# Nanobody design against a thioredoxin domain-containing protein

The target was a thioredoxin domain-containing protein from Heterotrichida.

Target sequence: MAFLGKILHSKAGNVSTSILSFKSPLLLYFSASWCPPCRSFTPILSEFYTKVNTPKKQCEIIFSTFDETKNDFDDYYEKMPWLTIPFEDKDIVINLAKKFEIESIPTLVLIDEKGNALSKSCRHEVTNKGVEALYSFKLLLSKN

Starting nanobody, numbered sequentially along the chain: EVQLVESGGGLVQAGGSLRLSCVASGIAGLSPLLAWYRQPPGNERDWVATIFGDDTYYADSVKGRFTVSRDNAKNTLYLQMNSLEPEDTATYYCWDLFNRIWGQGTLVTVSS

A model of the two together, with the target as the first chain:
């Protein structure tokens, strides 16, 4: 888990990266409050996240912010039900963005336990299939 | 390492235009994600515009009047500012997200 650091934040407090499970899909969400397509996609992703995780948790999402100020980050993260890389851990976000060659946002990346990208087009799956995108993610995870 | 230097600021009449430049020096050059921020006198630094690859984004207050662009061969980020208003008076900073570097700023003063 070194590529995610040691600590993630949630709405309920800090979470150790050691508790992350790769038996279920784990997605990195690169986004920023200054990006109108991101602001349009975030509620769609939130609906997906809520639906697929009720009544049983079946995937996790980790927000990776490109916001520059803490206030913009805090305001934007308020709209998200999932985990986030701490705002202060900008090196982790930058290293992930370089590793996955992120060229646009919003971008949703399905990752494996070794930190490899299984898919960088998960945003399109969620937008086009809604909750059915979960099965696409599970299939990719089972093949690797 | 990488240093950012803004230029092109100055005093201009309302309705006028200015083009700001931000030149990167160093081996790395400019990253894929670059932005302009401005700090009006006595106020906090506000986001103005971002360029990420080929995509551009603008604050509502400047949309239609300002254009951000880049020239990768010259390691230069530009901000074309048209139809300037007194409320555009600020120190303008360029920001390189992936290198986490601010420029030192260039002052723009718009008189009525």
């Amino acid at each position: 888990m070194a590529f995610l650091g040691k600590i993630l934040h949630s709405k309920a407090g800090n979470v150790s990266t050691s508790i992350l499970s790769f038996k279920s899909p784990l997605l990195l969400y690169f986004s920023a409050s200054w990006c109108p397509p991101c602001r349009s996609f975030t509620p769609i992703l939130s609906e997906f996240y809520t639906k697929v995780n009720t009544p049983k948790k079946q995937c996790e999402i980790i927000f990776s912010t490109f916001d520059e100020t803490k206030n913009d980050f805090d305001d934007y993260y308020e709209k998200m039900p999932w985990l986030t890389i701490p705002f202060e851990d900008k090196d982790i976000v930058i290293n992930l963005a370089k590793k996955f060659e992120i060229e646009s946002i919003p971008t949703l990346v399905l990752i494996d336990e070794k930190g490899n990208a299984l898919s960088k087009s998960c945003r399109h799956e969620v937008t086009n299939k809604g909750v059915e995108a979960l099965y696409s993610f599970k299939l990719l995870l089972s093949k690797n | 390492e990488v240093q950012l230097v803004e230029s092109g600021g100055g005093l201009v009449q309302a309705g006028g235009s200015l083009r700001l430049s931000c030149v990167a020096s160093g081996i790395a050059g400019l990253s894929p994600l670059l932005a302009w921020y401005r700090q009006p006198p006595g106020n906090e630094r506000d986001w103005v515009a971002t360029i990420f690859g080929d995509d551009t984004y603008y604050a509502d207050s400047v949309k239609g009047r300002f254009t951000v662009s880049r020239d990768n061969a010259k390691n230069t980020l530009y901000l074309q500012m048209n139809s300037l208003e007194p409320e555009d008076t600020a120190t303008y900073y360029c920001w390189d997200l992936f290198n986490r570097i601010w420029g030192q700023g260039t002052l723009v003063t718009v008189s009525s």

None of these binders was made or tested, and all structures and outcomes were computed rather than measured.

## P32->L

The P32->L mutant's predicted grip on the target was tighter than before. Proline in CDR1 had made no lasting contact, whereas leucine packed against target E103. Its longer side chain probably reached the nonpolar stem of that glutamate. This mutant became the working design.

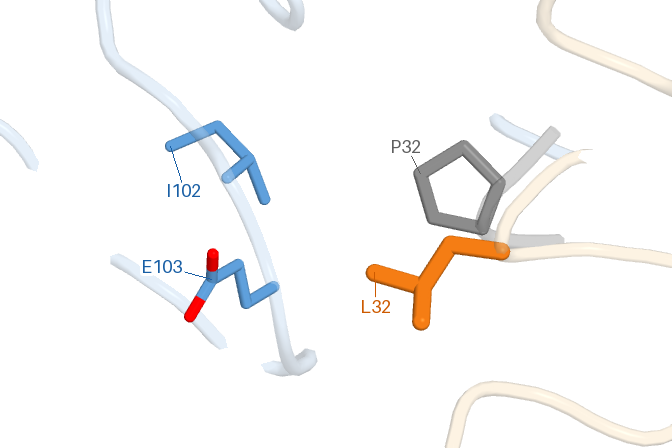
P32->L near target I102 and E103, with the old side chain gray, the new one orange and target residues blue. Each close-up shows one of several predicted models, with close polar atoms joined by dashes; the text counts only contacts that most of the models share.

## L33->Y

The computed effect of L33->Y on binding was strongly negative. Leucine in CDR1 had lain against target W34 and F66, and with tyrosine no reliable bound structure emerged. The larger, rigid ring may not have fitted beside those aromatics.

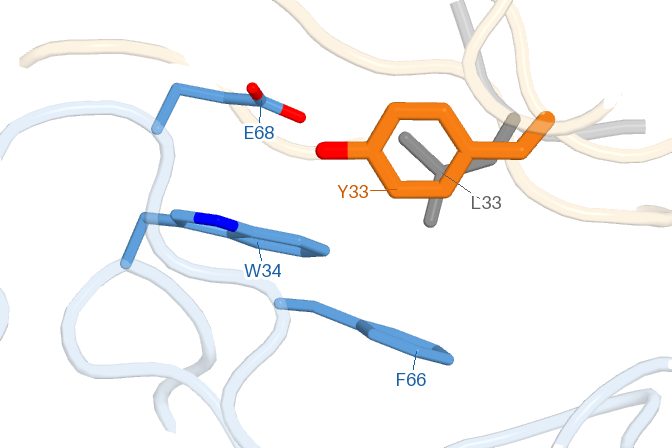
L33->Y with target W34, F66 and E68.

## Y57->S and W95->R

Together, Y57->S and W95->R were expected to weaken binding greatly. Y57 in CDR2 had covered target W34, C35 and P36, while W95 in CDR3 had rested on target E68. The mutant could not be placed with confidence. Both replacements removed an aromatic surface, but their separate costs were unknown.

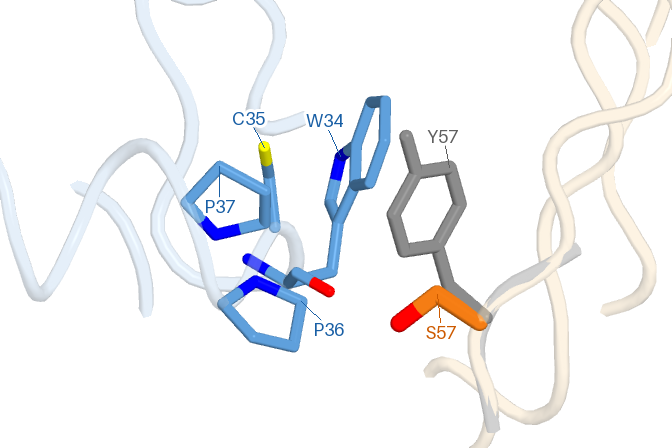
Y57->S near target W34, C35, P36 and P37, with the mutant overlaid on the earlier design's pose.

## L33->Q

The binder bearing L33->Q fell far short of the working design in predicted binding. Its position on the target became uncertain. Glutamine is near leucine in size but polar, so this result and the tyrosine result suggested that target W34 and F66 suited a compact, nonpolar neighbor.

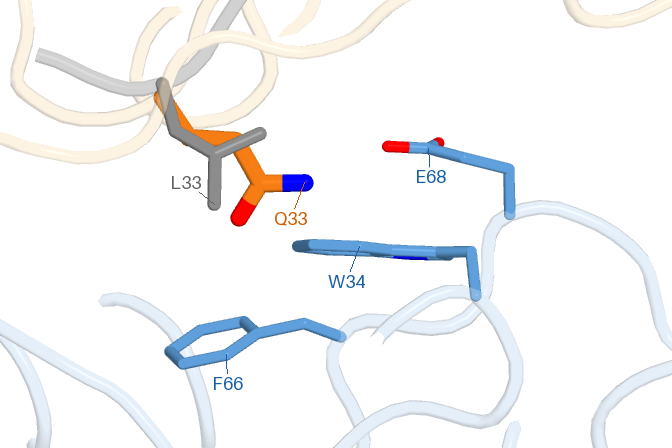
L33->Q with target W34, F66 and E68.

## R100->W

In the R100->W mutant, the modelled hold on the target was much weaker. Arginine in CDR3 had formed a salt bridge with target D91 and leaned on target I94. Tryptophan touched the target's K90 and I94 but could not pair with a charge, and the added packing apparently did not compensate.

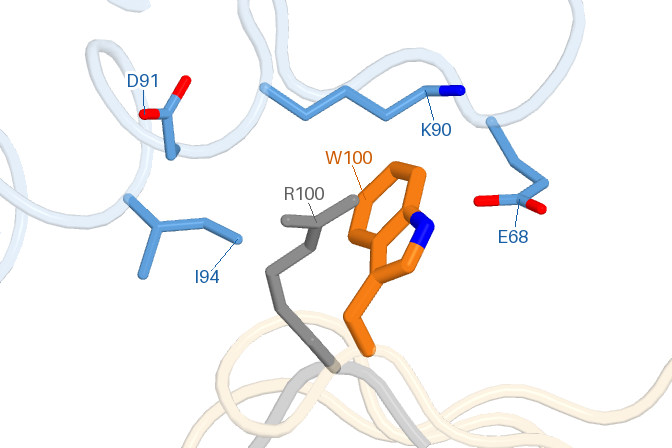
R100->W with target E68, K90, D91 and I94.

## F52->W and L97->H

With F52->W and L97->H, the predicted grip was far looser. F52 in CDR2 had sat against target F66 and the E103 to I105 loop, and L97 in CDR3 against target F66 and I94. No dependable binding arrangement remained. Either the extra bulk at 52 or the polar ring at 97 could have been responsible.

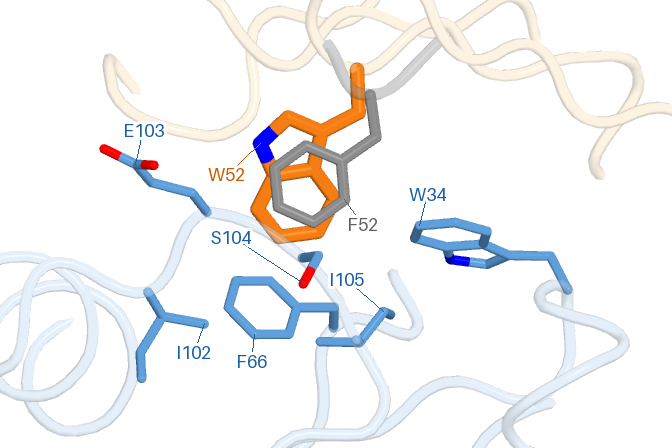
F52->W with target W34, F66 and I102 to I105.

## L32->W and T50->E

The modelled effect of L32->W with T50->E was sharply negative. L32 had touched target E103, and T50 in CDR2 had touched target W34. The mutant's placement was unresolved. A bulky ring might have crowded the loop, or a charge might have been buried against W34, but neither replacement was tried alone.

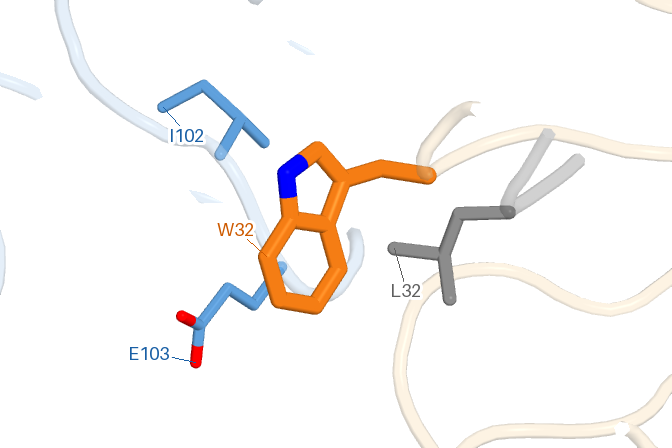
L32->W beside target I102 and E103.

## Y57->M

The calculations suggested that Y57->M weakened binding considerably. Methionine still reached target W34, C35 and P36, so the contacts alone did not explain the loss. Perhaps a flexible chain covered this patch less well than a flat ring, since aromatics stack favorably on proline.

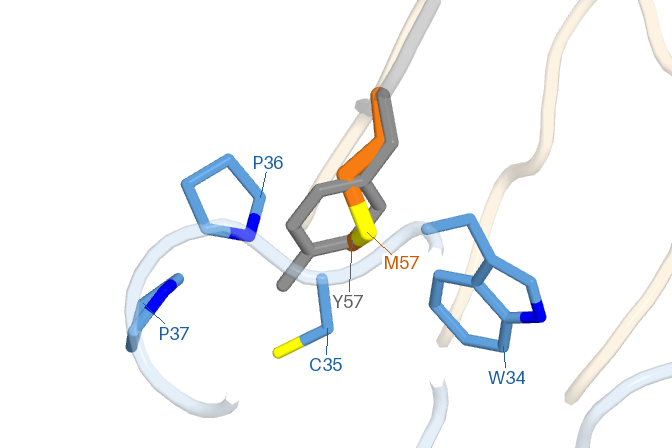
Y57->M with target W34, C35, P36 and P37.

## A28->T and L97->N

The binder bearing A28->T and L97->N outperformed the working design in predicted binding. Position 28 in CDR1 made no persistent contact with either side chain. Position 97 traded packing on target F66 and I94 for a hydrogen bond to target E68. Binder F98 gained contact with target F66 and left target K98, while binder W102 left E68. The gain could not be assigned to either replacement alone, and both were carried forward.

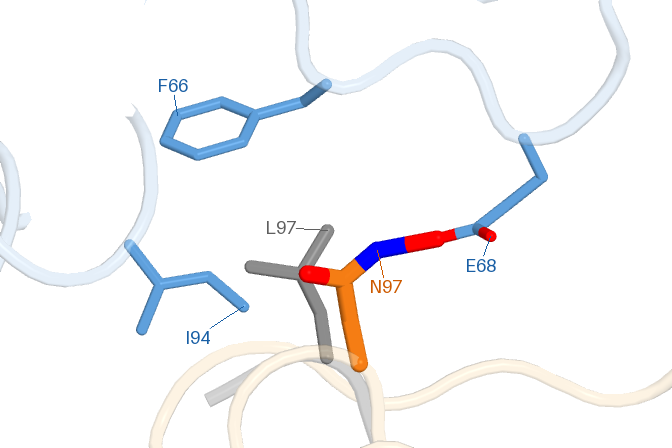
L97->N with target F66, E68 and I94.

## N97->W

In the N97->W mutant, the predicted hold was stronger. Tryptophan gave up the hydrogen bond to target E68, but made one to the backbone of target F66 and packed on the target's F66, V93 and I94. Binder Y37 lost its contact with E68. The indole probably suited this site by combining a broad nonpolar face with an NH donor. W97 entered the working design.

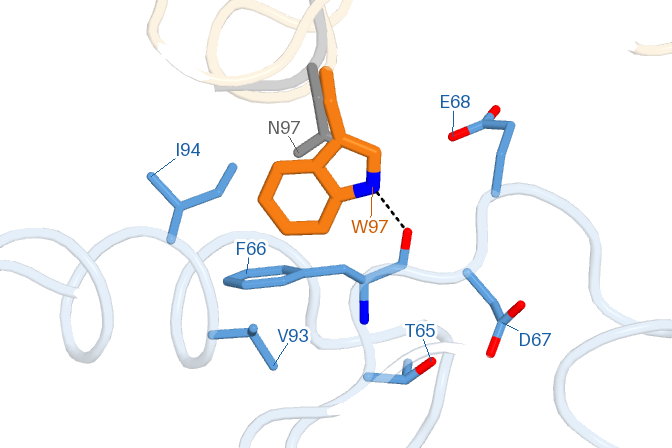
N97->W with target T65 to E68, V93 and I94.

## F52->Y

The F52->Y mutant's computed grip was much looser. Tyrosine kept the packing on target F66 and E103 to I105, but exchanged packing on target I102 for a hydrogen bond to its backbone. The hydroxyl may have crowded a snug site, or cost more to strip of water than the bond repaid.

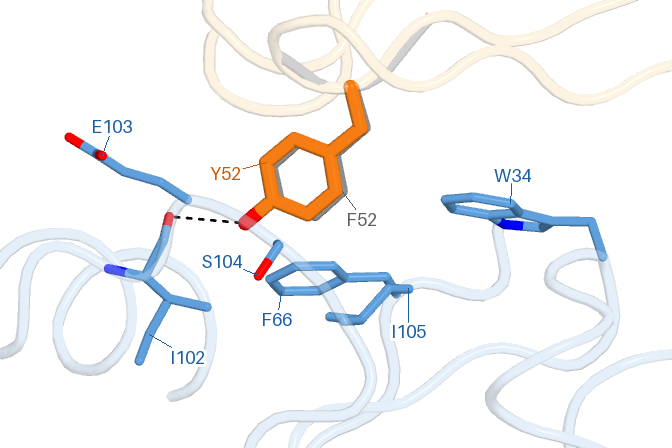
F52->Y with target W34, F66 and I102 to I105.

## T50->L

The predicted effect of T50->L was roughly neutral. Leucine lay against target W34 as threonine had, and binder Y37 regained contact with target E68. Extra nonpolar bulk seemed tolerated but unrewarded, and the working design kept T50.

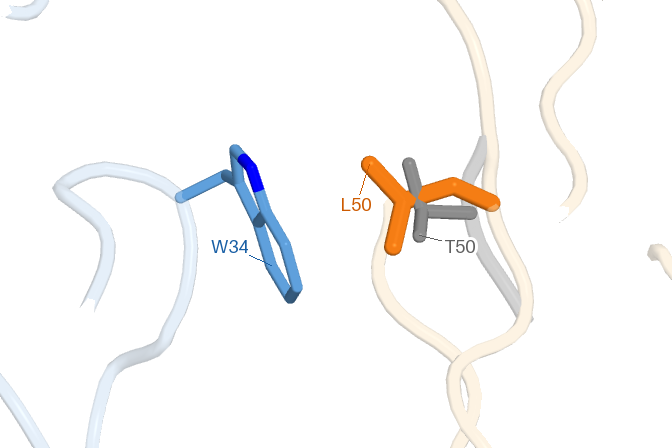
T50->L beside target W34.

## L32->I and Y57->L

Combining L32->I with Y57->L was expected to weaken binding substantially. Isoleucine preserved the contact with target E103, but leucine at 57 touched only target W34, losing C35 and P36. That loss was a plausible cause, consistent with the methionine result, although I32 might also have contributed.

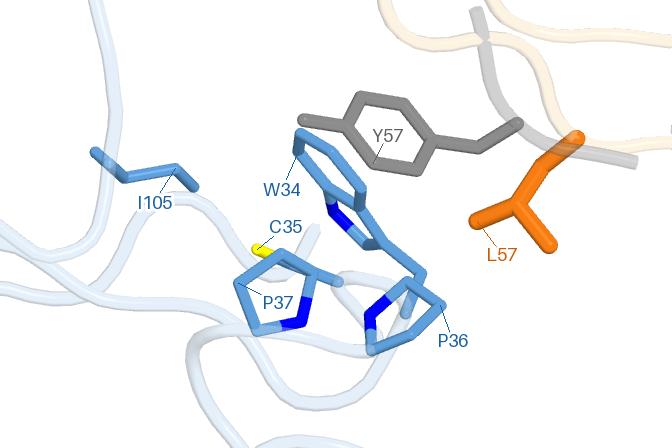
Y57->L with target W34, C35, P36, P37 and I105.

## F52->R

The binder bearing F52->R trailed the working design badly in modelled binding. No credible complex was obtained. Phenylalanine had nestled between target F66 and the I102 to I105 loop, which probably accommodated a charged group poorly despite the nearby target E103.

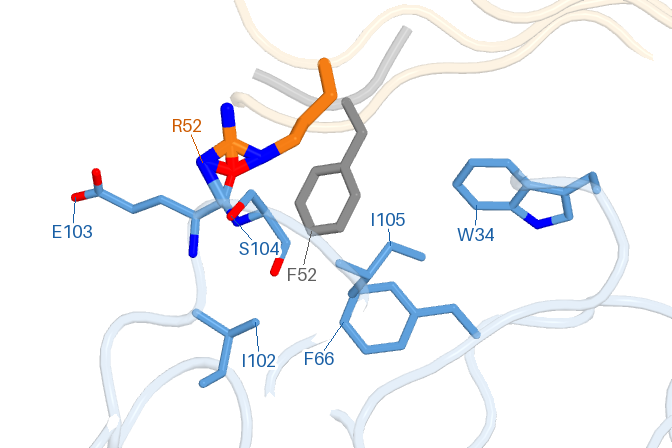
F52->R with target W34, F66 and I102 to I105.

## W97->R

In the W97->R mutant, the predicted hold was far weaker. Arginine formed a salt bridge with target E68 and still touched target F66, and its backbone hydrogen-bond partner was target T65 instead of F66. However, it lost the target's V93 and I94 and lay near the positive target K90. Binder R100, by then paired with E68, lost that salt bridge and its packing on K90. The new ion pair thus seemed merely to displace another, at the cost of nonpolar contact.

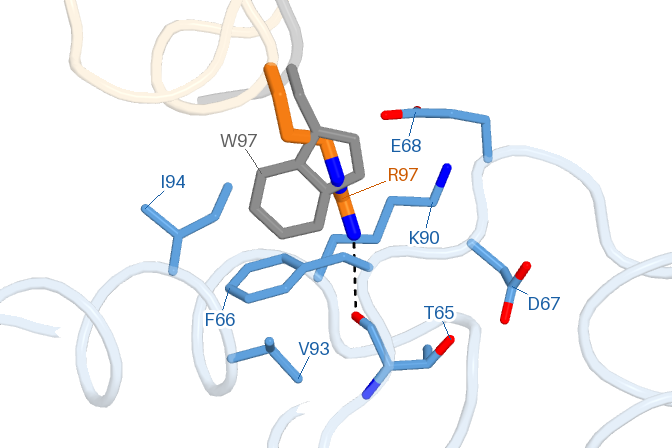
W97->R with target T65 to E68, K90, V93 and I94.

## D55->A

With D55->A, the computed grip was looser. Aspartate in CDR2 had only grazed target S104, and alanine made no sustained contact. So faint a contact hardly explained the decline, and the aspartate may instead have supported the shape of its own loop.

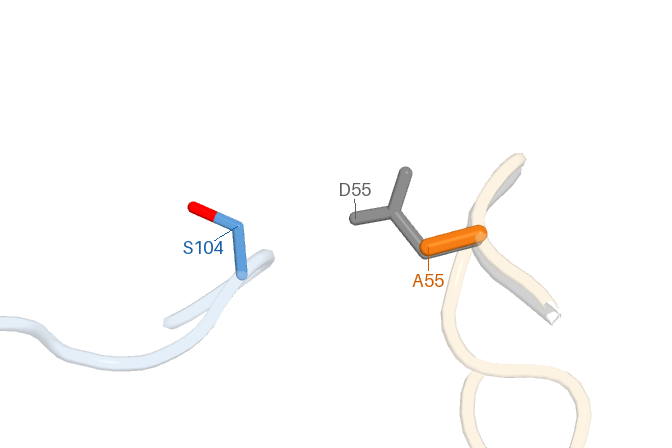
D55->A near target S104.

## L33->M and F98->Y

The predicted effect of L33->M with F98->Y was negative. Methionine retained the contacts with target W34 and F66. In CDR3, F98 had packed on target F66, I94 and A97, whereas tyrosine met only target K98. Binder W97 gained contact with A97 but lost its hydrogen bond to the F66 backbone. The hydroxyl may have drawn the ring off the nonpolar patch, though a contribution from M33 could not be excluded.

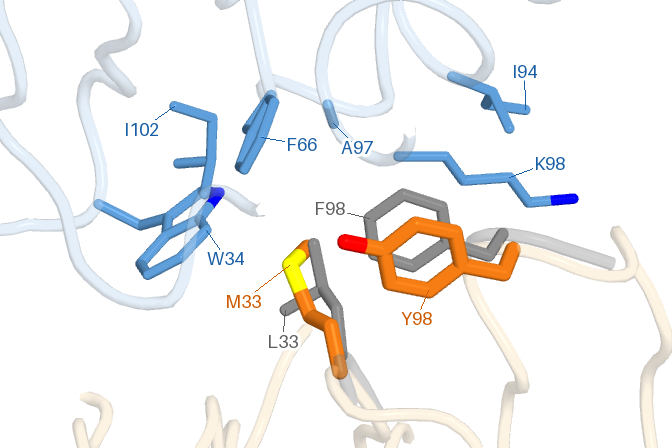
F98->Y and L33->M with target W34, F66, I94, A97, K98 and I102.

## The final design

The best design carried A28->T, P32->L and L97->W, the last reached by way of asparagine. Its predicted binding was far better than the starting nanobody's, and its interface was modelled with confidence.

Final sequence: EVQLVESGGGLVQAGGSLRLSCVASGITGLSLLLAWYRQPPGNERDWVATIFGDDTYYADSVKGRFTVSRDNAKNTLYLQMNSLEPEDTATYYCWDWFNRIWGQGTLVTVSS

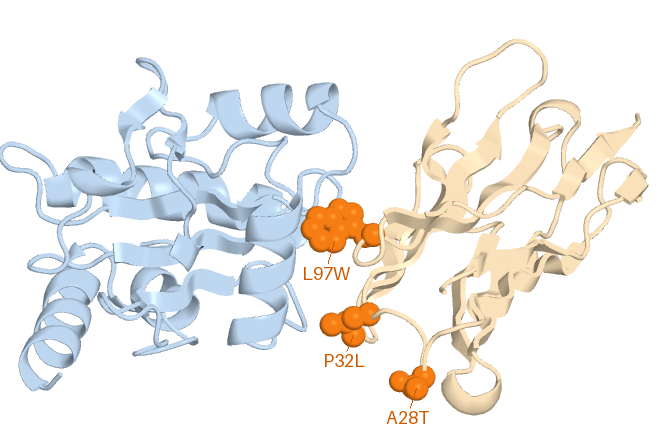
The final complex, with the target pale blue, the binder pale orange and side chains that differ from the start as orange spheres.

## What the predictions favored

The interface centered on target W34 and F66. The predictions favored a compact nonpolar leucine at binder position 33, touching both, and an aromatic tyrosine at 57 across target W34 to P36. Binder W47 and T50 also met W34, with leucine tolerated at 50. Phenylalanine was preferred at 52, between F66 and the target's I102 to I105 loop, while leucine at 32 reached target E103.

In CDR3, the predictions favored tryptophan at 97, for its backbone hydrogen bond and packing on target F66, V93 and I94, with F98 covering the adjoining nonpolar patch. Binder W95 packed on and hydrogen-bonded to target E68, and R100 supplied a salt bridge to it despite lying near target K90.

The predictions argued against tyrosine or glutamine at 33, a hydroxyl or positive charge at 52, nonaromatic side chains at 57, arginine at 97, tryptophan at 100 and alanine at 55. A new hydrogen bond or salt bridge was no guarantee of better predicted binding when it displaced existing packing.